# Changing a minibinder against an organic solvent tolerance-like domain

The target is Organic solvent tolerance-like N-terminal domain-containing protein, from Cytophagales.

Target sequence: MKRFLIYAFACCVLMAAQSTWAQTNKDYPNFSSKKRILYEDAQGDEILELTGNVACETAKVKIRNAQQLFYNKKTGKIIVEGLAKFTTQGKVINRVSNGAKPKRFFFYVNDDTIYIE

Starting binder sequence: SEEELLERIIDFIKENGESLYSNGGVFTLVDDKGELKLVKDEKGNISIYLDGEEIAEIKRKSPEPLTVEELIELVRRLFSQ

In silico complex, binder last:
């Protein structure tokens, strides 16, 4: 009796785990680029710098065709420089002065708000 | 493909990583998949080339040698692992 219930429960857990695994089989953040550079900044934070047709995907934000991207693994901050395409599930906060062209935007890896400056 | 490249670099380091610090700072693997080259400079920075193109760089604060395990960990971080 106990062993029969355990087998049935294990079957259900395995099926659910397989579905969950397939749905969450992406490790975020995902990056693609031509070149990547790893270094520490002045504060001792590890920085991943990506250049060359940069793409980035998090659970909530997608970046494509970026020229340069900086990721601070300690703070979760992602800075994107140059022209890029992006989508987000959240807000876009534009801090660019009237008439000025945006220089960069940033967001945090677990957030959906993009800040343009 | 990026996972395949990462494993190729790790395998290369496992077999030859100690020589990087004793062999003048340049180490090259040529096989049927092409040329993979690791270059260590005087500051201890490590550059990785694939078929002559620089695809990766690890900038370091110190020229002190890395263990094979430390170098592998840095390469994994470089590829977002």
């Amino acid at each position: 009796m106990k062993r029969f219930l355990i087998y049935a429960f294990a079957c259900c857990v395995l099926m659910a785990a397989q579905s969950t695994w397939a749905q969450t089989n992406k490790d975020y953040p995902n990056f693609s680029s031509k070149k990547r550079i790893l270094y520490e900044d002045a504060q001792g934070d590890e920085i991943l710098e990506l250049t060359g047709n940069v793409a980035c995907e998090t659970a909530k934000v997608k970046i494509r065709n970026a020229q340069q991207l900086f990721y601070n693994k300690k703070t979760g901050k992602i800075i994107v420089e140059g022209l890029a395409k992006f989508t987000t599930q959240g807000k876009v906060i534009n801090r660019v002065s009237n008439g000025a062209k945006p220089k960069r935007f940033f967001f945090y890896v677990n957030d959906d708000t993009i800040y343009i400056e | 493909s990026e996972e395949e490249l990462l494993e190729r670099i790790i395998d290369f380091i496992k077999e030859n990583g100690e020589s990087l610090y004793s062999n003048g700072g340049v180490f090259t693997l040529v096989d049927d998949k092409g040329e993979l080259k690791l270059v260590k400079d005087e500051k201890g920075n490590i550059s990785i080339y694939l078929d002559g193109e620089e695809i990766a760089e690890i900038k370091r604060k110190s020229p002190e040698p890395l263990t094979v395990e430390e170098l592998i960990e840095l390469v994994r971080r470089l590829f977002s692992q």

No binder here has been made or tested; all structures and binding effects are predictions.

## Round 1

What happens when the binder takes A56P in strand 4 and R77F in helix 2?

Result: Predicted binding is far weaker, so the starting design remains the baseline. The variant cannot be placed reliably. Proline lacks the backbone NH used in sheet pairing, and phenylalanine cannot reproduce R77's salt bridge to target E46; either change may contribute.

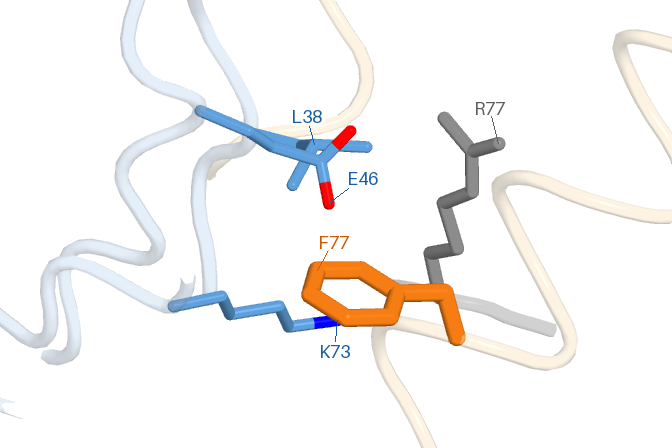
R77F overlaid on the earlier pose, with the old side chain gray, the new one orange and target L38, E46 and K73 blue. In every panel, a dashed line is a polar contact in that particular model; the text counts only contacts that most of the models share.

## Round 2

How does the binder fare with E2W in helix 1, I55K in strand 4 and the loop change K61R?

Result: Predicted binding is about the same, and the baseline stays. W2 trades a salt bridge for packing against target R36, while R61 keeps the bridge to target E40. Position 55 bonds to target R36 through its backbone, which may explain its tolerance.

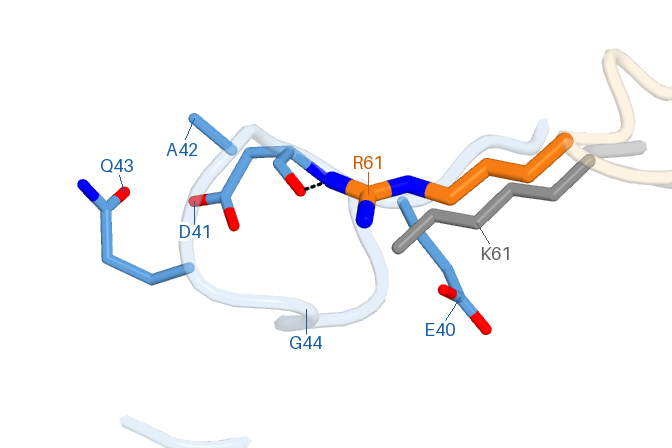
K61R beside target E40 and D41.

## Round 3

What follows from L74K in helix 2 and S80P in the C-terminal loop?

Result: The binder is predicted to bind more tightly and becomes the baseline. Both old residues only graze the target. Now K74 rests against target L38, as does binder R77, and P80 nestles against target Y28, F31 and L48. Proline's nonpolar ring plausibly suits this hydrophobic patch, though neither change is tested alone.

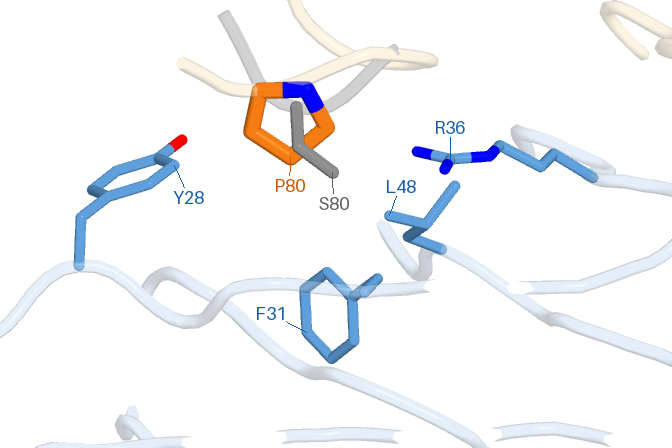
S80P among target Y28, F31, R36 and L48.

## Round 4

What do I55K and K59N in strand 4 do alongside K61E in the following loop?

Result: The calculation strongly disfavors them, and the baseline holds. The binder shifts position. N59 keeps its backbone bond to target L38 but loses lysine's packing against target I37 and Y39. E61 loses the salt bridge to target E40, whose charge probably repels it.

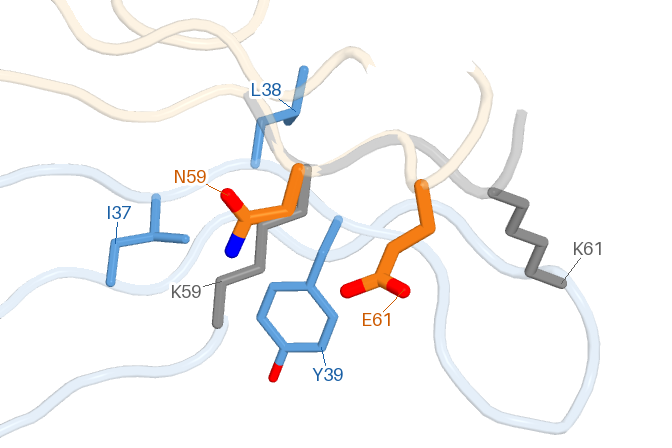
K59N and K61E near target I37, L38 and Y39, with the old binder overlaid on the new pose.

## Round 5

Suppose helix 2 takes R77Q and the terminal loop takes F79H and Q81Y. What is predicted?

Result: Predicted binding is much weaker, so none is kept. Q77 gives up the bridge to target E46, H79 replaces packing against target R36 with a hydrogen bond, and binder L78 loses contact with target I37 and L38. Y81 reaches target D27, apparently too little compensation.

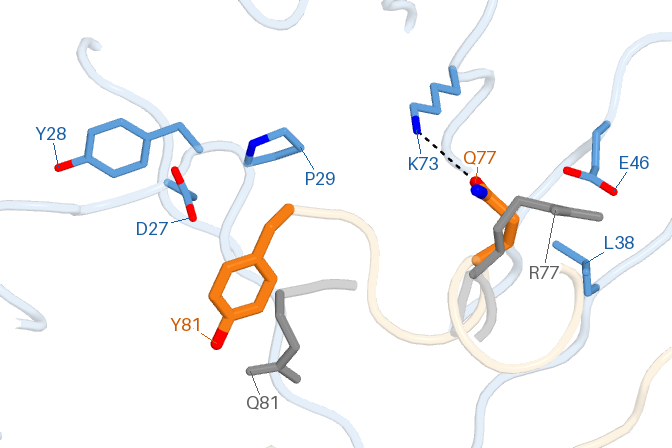
R77Q and Q81Y with target D27, L38, E46 and K73.

## Round 6

How does E57A in strand 4 combine with R77K and L78F in helix 2?

Result: The predicted effect is negative, leaving the baseline intact. A57 retains its backbone bonds but loses the salt bridge to target K35. K77 preserves arginine's contacts. F78 still meets target R36 but no longer I37 or L38, suggesting that the ring fits less well than leucine.

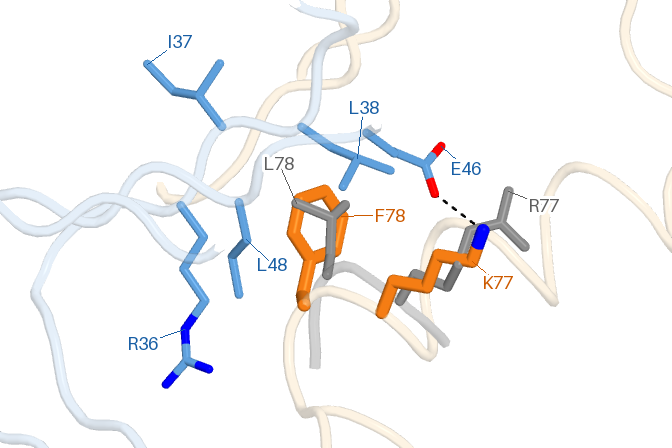
L78F and R77K near target R36, I37, L38 and E46.

## Round 7

What if R77K and L78F come with the loop change P80S instead?

Result: This variant is predicted to bind far more weakly and is dropped. Its placement is too uncertain to read contacts. In the baseline, L78 and P80 both touch hydrophobic target residues, so replacing them together may remove two supports at once.

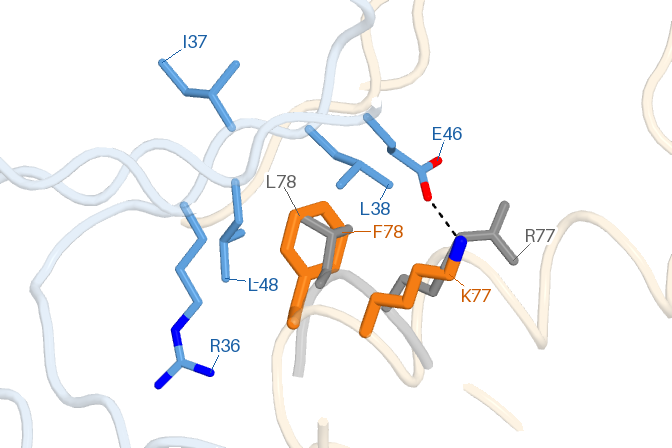
L78F and R77K with target R36, L38, E46 and L48.

## Round 8

What comes of E2L in helix 1 with E54Q and A56I in strand 4?

Result: The predicted effect is strongly negative, and the baseline stands. No dependable arrangement emerges. Neutral side chains cannot supply the salt bridges from E2 to target R36 and from E54 to target K35, and isoleucine may crowd a spot where alanine only brushes those residues.

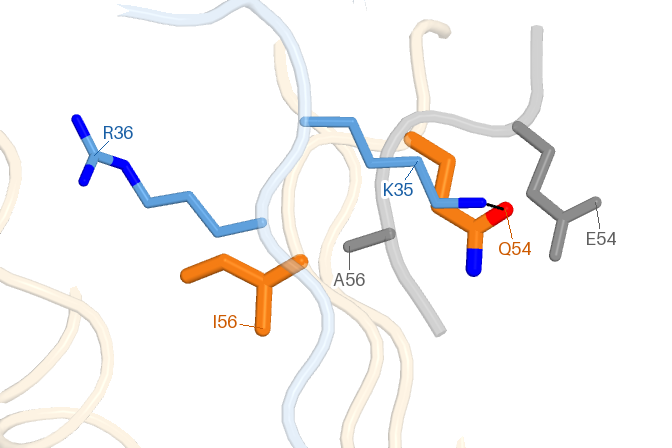
E54Q and A56I beside target K35 and R36.

## Round 9

How do E2R in helix 1, E57S in strand 4 and R77K in helix 2 affect the binder?

Result: It is predicted to bind more weakly, so the changes are discarded. R2 puts a positive charge near target R36, probably turning attraction into repulsion. S57 keeps its backbone bonds but loses both the bridge to target K35 and packing against target I37. K77 again preserves the existing contacts.

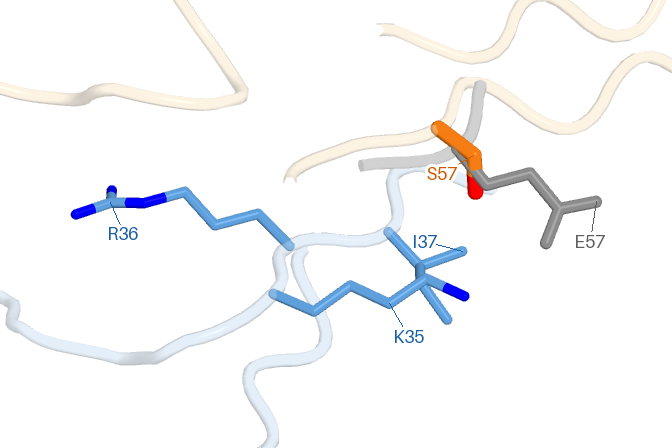
E57S next to target K35, R36 and I37.

## Round 10

What is the effect of V75I in helix 2 with F79L and P80S in the terminal loop?

Result: Predicted binding is weaker, and the baseline is retained. Position 75 makes no lasting target contact either way. L79 only skims target R36, and S80 gives up proline's fit against target Y28, F31 and L48. Binder Q81 picks up target F31, but looser loop packing remains a plausible cause.

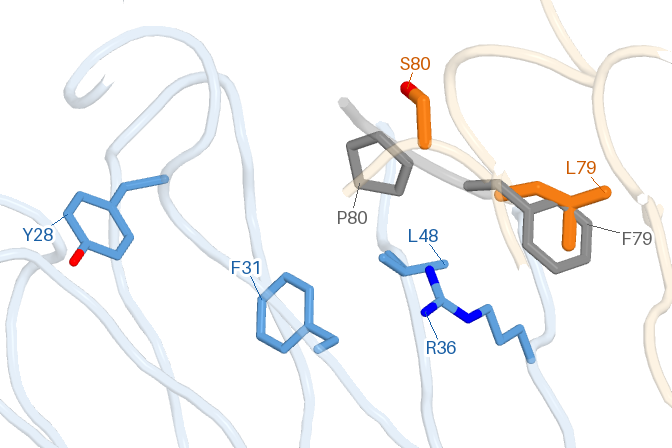
P80S and F79L with target Y28, F31, R36 and L48.

## Round 11

Where do I55L and E57D in strand 4, plus R77A in helix 2, leave the binder?

Result: The predicted effect is roughly neutral, and the baseline stays. L55 and D57 preserve their predecessors' contacts, including the bridge to target K35. A77 still touches target L38 but loses target E46, suggesting that this second salt bridge is dispensable here.

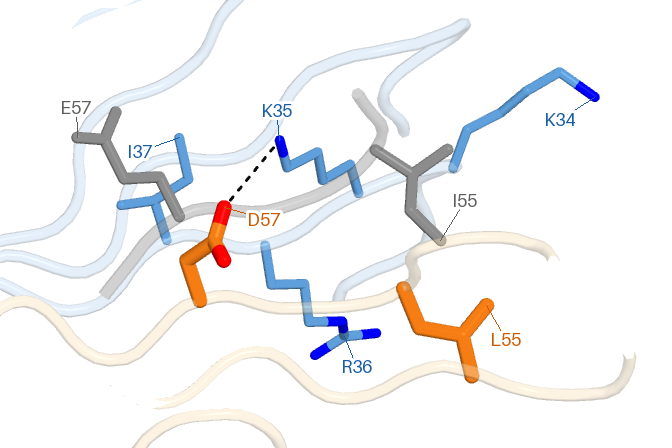
E57D and I55L along target K34, K35, R36 and I37.

## Round 12

What happens with E2S in helix 1 and the loop changes S19E and F79Y?

Result: The calculation favors this set, which enters the baseline. S2 gives up the bridge to target R36, E19 has no stable target contact, and Y79 lies against target R36 as phenylalanine does. Aromatic rings suit arginine's flat charged group, but these contacts do not explain the gain.

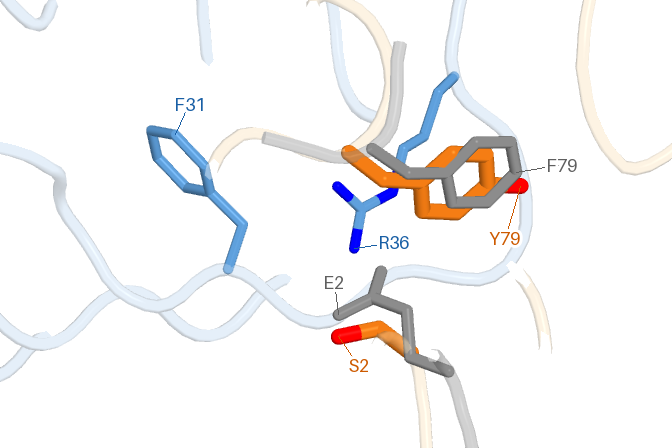
E2S and F79Y near target F31 and R36.

## Round 13

How does the binder respond to E57I and I58L in strand 4 with the loop change Y79L?

Result: It is predicted to bind much more weakly, so the baseline holds. I57 and L58 add packing against target K35 and L38, respectively. However, L79 largely leaves target R36, binder L78 loses its backbone bond there, and binder K74 loses its packing against target L38. The ring at 79 may help seat this end of the binder.

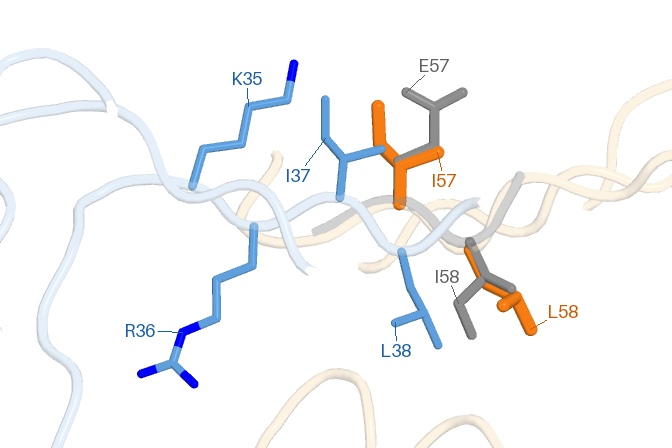
E57I and I58L along target K35, R36, I37 and L38.

## Round 14

What do E57D and K59S in strand 4 bring, together with Q81S at the C-terminus?

Result: They are disfavored by the calculation and set aside. D57 keeps the baseline's contacts, and position 81 remains peripheral. S59 still meets target Y39 but loses target I37, suggesting, as in round 4, that lysine's long carbon chain is useful.

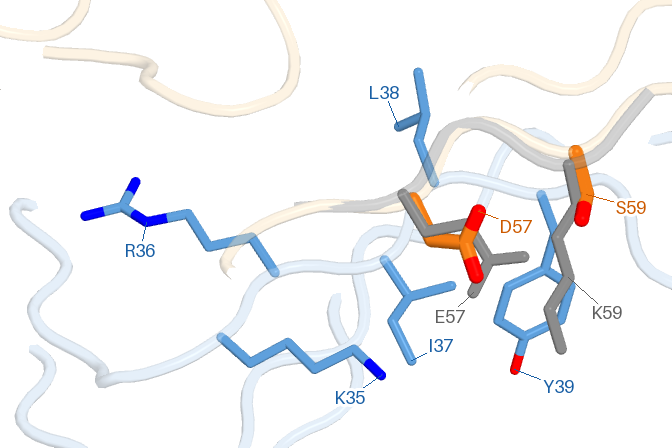
E57D and K59S beside target K35, I37 and Y39.

## Round 15

What follows from I58T in strand 4, L78K in helix 2 and Y79F just beyond it?

Result: Predicted binding is far weaker, and nothing is carried forward. The model finds no reliable placement. L78K puts a charge where leucine sits against target R36, I37 and L38, a likely mismatch with that positive and hydrophobic surface. The other changes may contribute too.

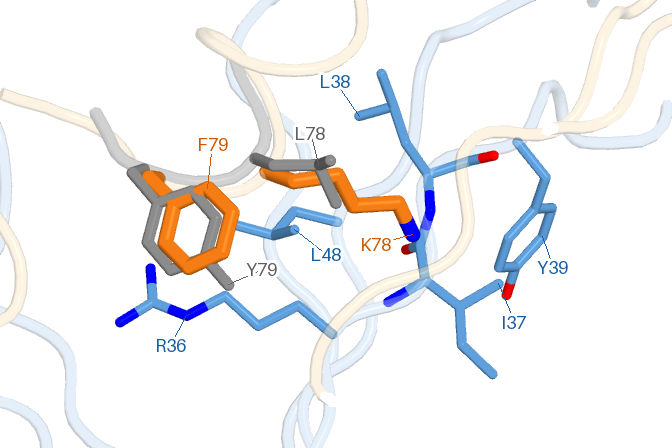
L78K and Y79F overlaid on the earlier pose near target R36, I37 and L38.

## Round 16

How do the loop change G24P, L29K in strand 1 and K40V in strand 2 fare?

Result: Predicted binding is stronger, giving a new baseline. None of these binder positions steadily touches the target before or after. Binder E57 regains its bridge to target K35, absent since round 12. An indirect effect through the fold is possible, but unproven.

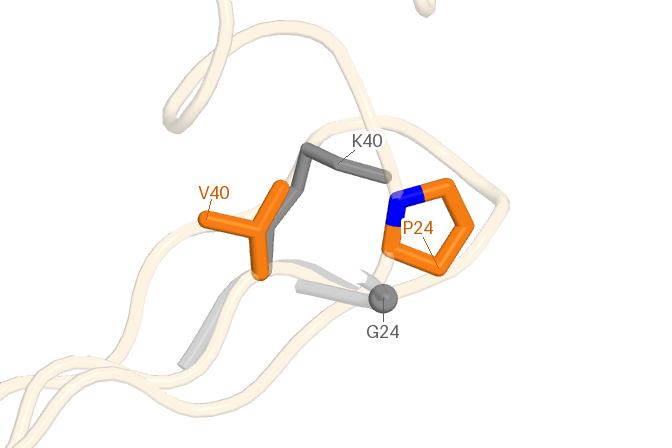
G24P and K40V, with the old binder overlaid on the new pose and no target residue close enough to draw.

## Round 17

What if strand 4 takes A56T and E57L while helix 2 takes K74E?

Result: The variant is predicted to bind more weakly and is not kept. T56 remains marginal, and L57 loses the bridge to target K35. E74 loses lysine's bridge to target E46 and most contact with target L38. Poorer charge matching is a reasonable explanation.

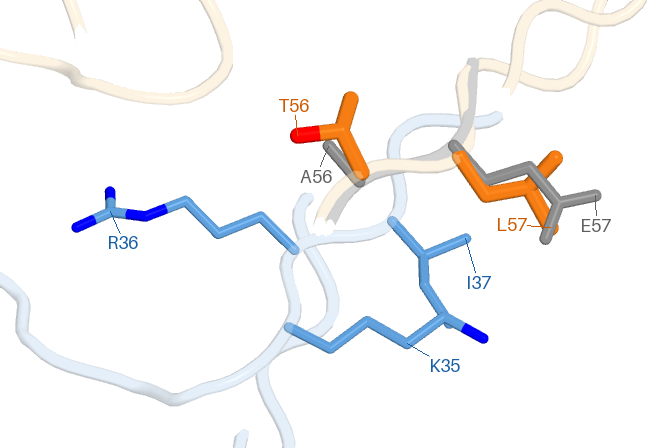
E57L and A56T near target K35, R36 and I37.

## Round 18

What comes of E3K in helix 1 with the loop changes D31S and L66I?

Result: The predicted effect is positive, and all three join the baseline. Neither the old nor the new residues make lasting contact with the target, so the contacts leave this gain unexplained.

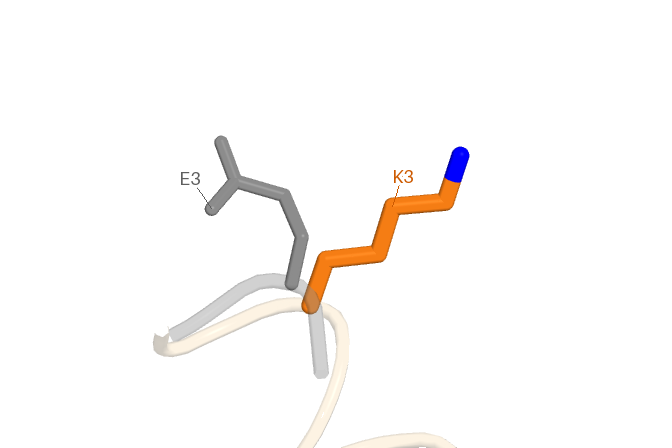
E3K, with no target residue near enough to show.

## Round 19

How do E54M and A56V, both in strand 4, affect the binder?

Result: Predicted binding is weaker, and the baseline stands. M54 still lies against target K35 but cannot form a salt bridge. V56 adds bulk while still only grazing the target, and binder R77 loses its packing against target L38. Either the lost charge or the added bulk could be responsible.

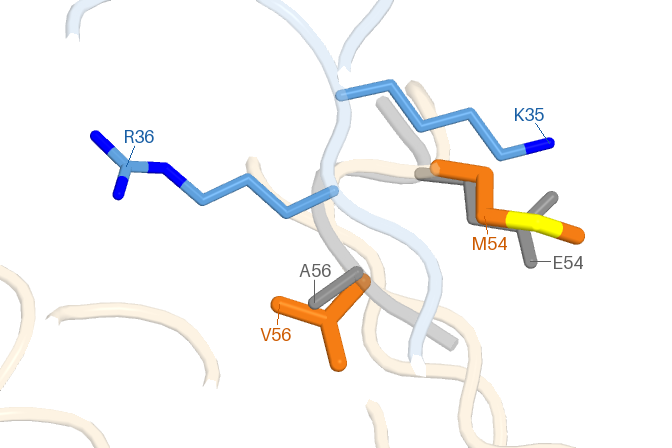
E54M and A56V beside target K35 and R36.

## What the predictions favor

The best design comes from round 18 and carries L74K, S80P, E2S, S19E, F79Y, G24P, L29K, K40V, E3K, D31S and L66I. It is predicted to bind far more tightly than the starting binder, with a confidently modelled interface.

Final binder sequence: SSKELLERIIDFIKENGEELYSNPGVFTKVSDKGELKLVVDEKGNISIYLDGEEIAEIKRKSPEPITVEELIEKVRRLYPQ

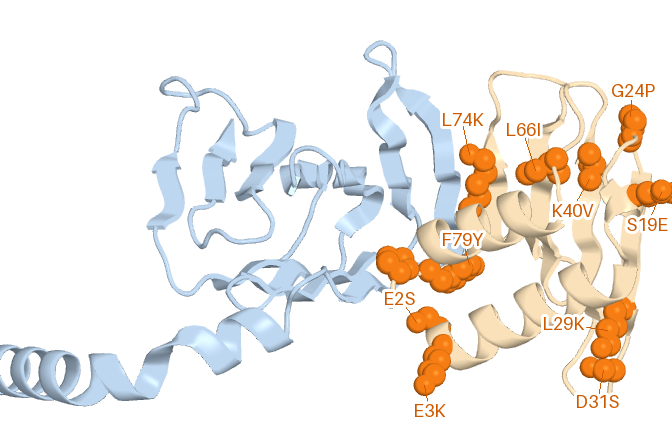
The final complex, with the target pale blue, the binder pale orange and side chains that differ from the start as orange spheres.

The predictions favor a binder that pairs with the target's strand, using backbone hydrogen bonds from positions 55, 57 and 59 to target R36 and L38. Alongside that pairing, they favor acidic residues at 54 and 57 facing target K35, a long side chain such as lysine at 59 across target I37 and Y39, and a positive residue at 61 facing target E40.

Helix 2 and the terminal loop supply packing: K74 and R77 against target L38, leucine at 78 against target R36, I37 and L38, an aromatic tyrosine or phenylalanine at 79 against target R36, and proline at 80 against target F31 and L48. Salt bridges from binder positions 2 and 77 appear optional.

Because every change comes in a group, these preferences are inferences. The calculations argue against like charges facing target R36 or E40, proline or branched residues at 56, uncharged residues at 54 or 57, and short side chains at 59. They also disfavor phenylalanine or lysine at 78, leucine or histidine at 79, and serine at 80.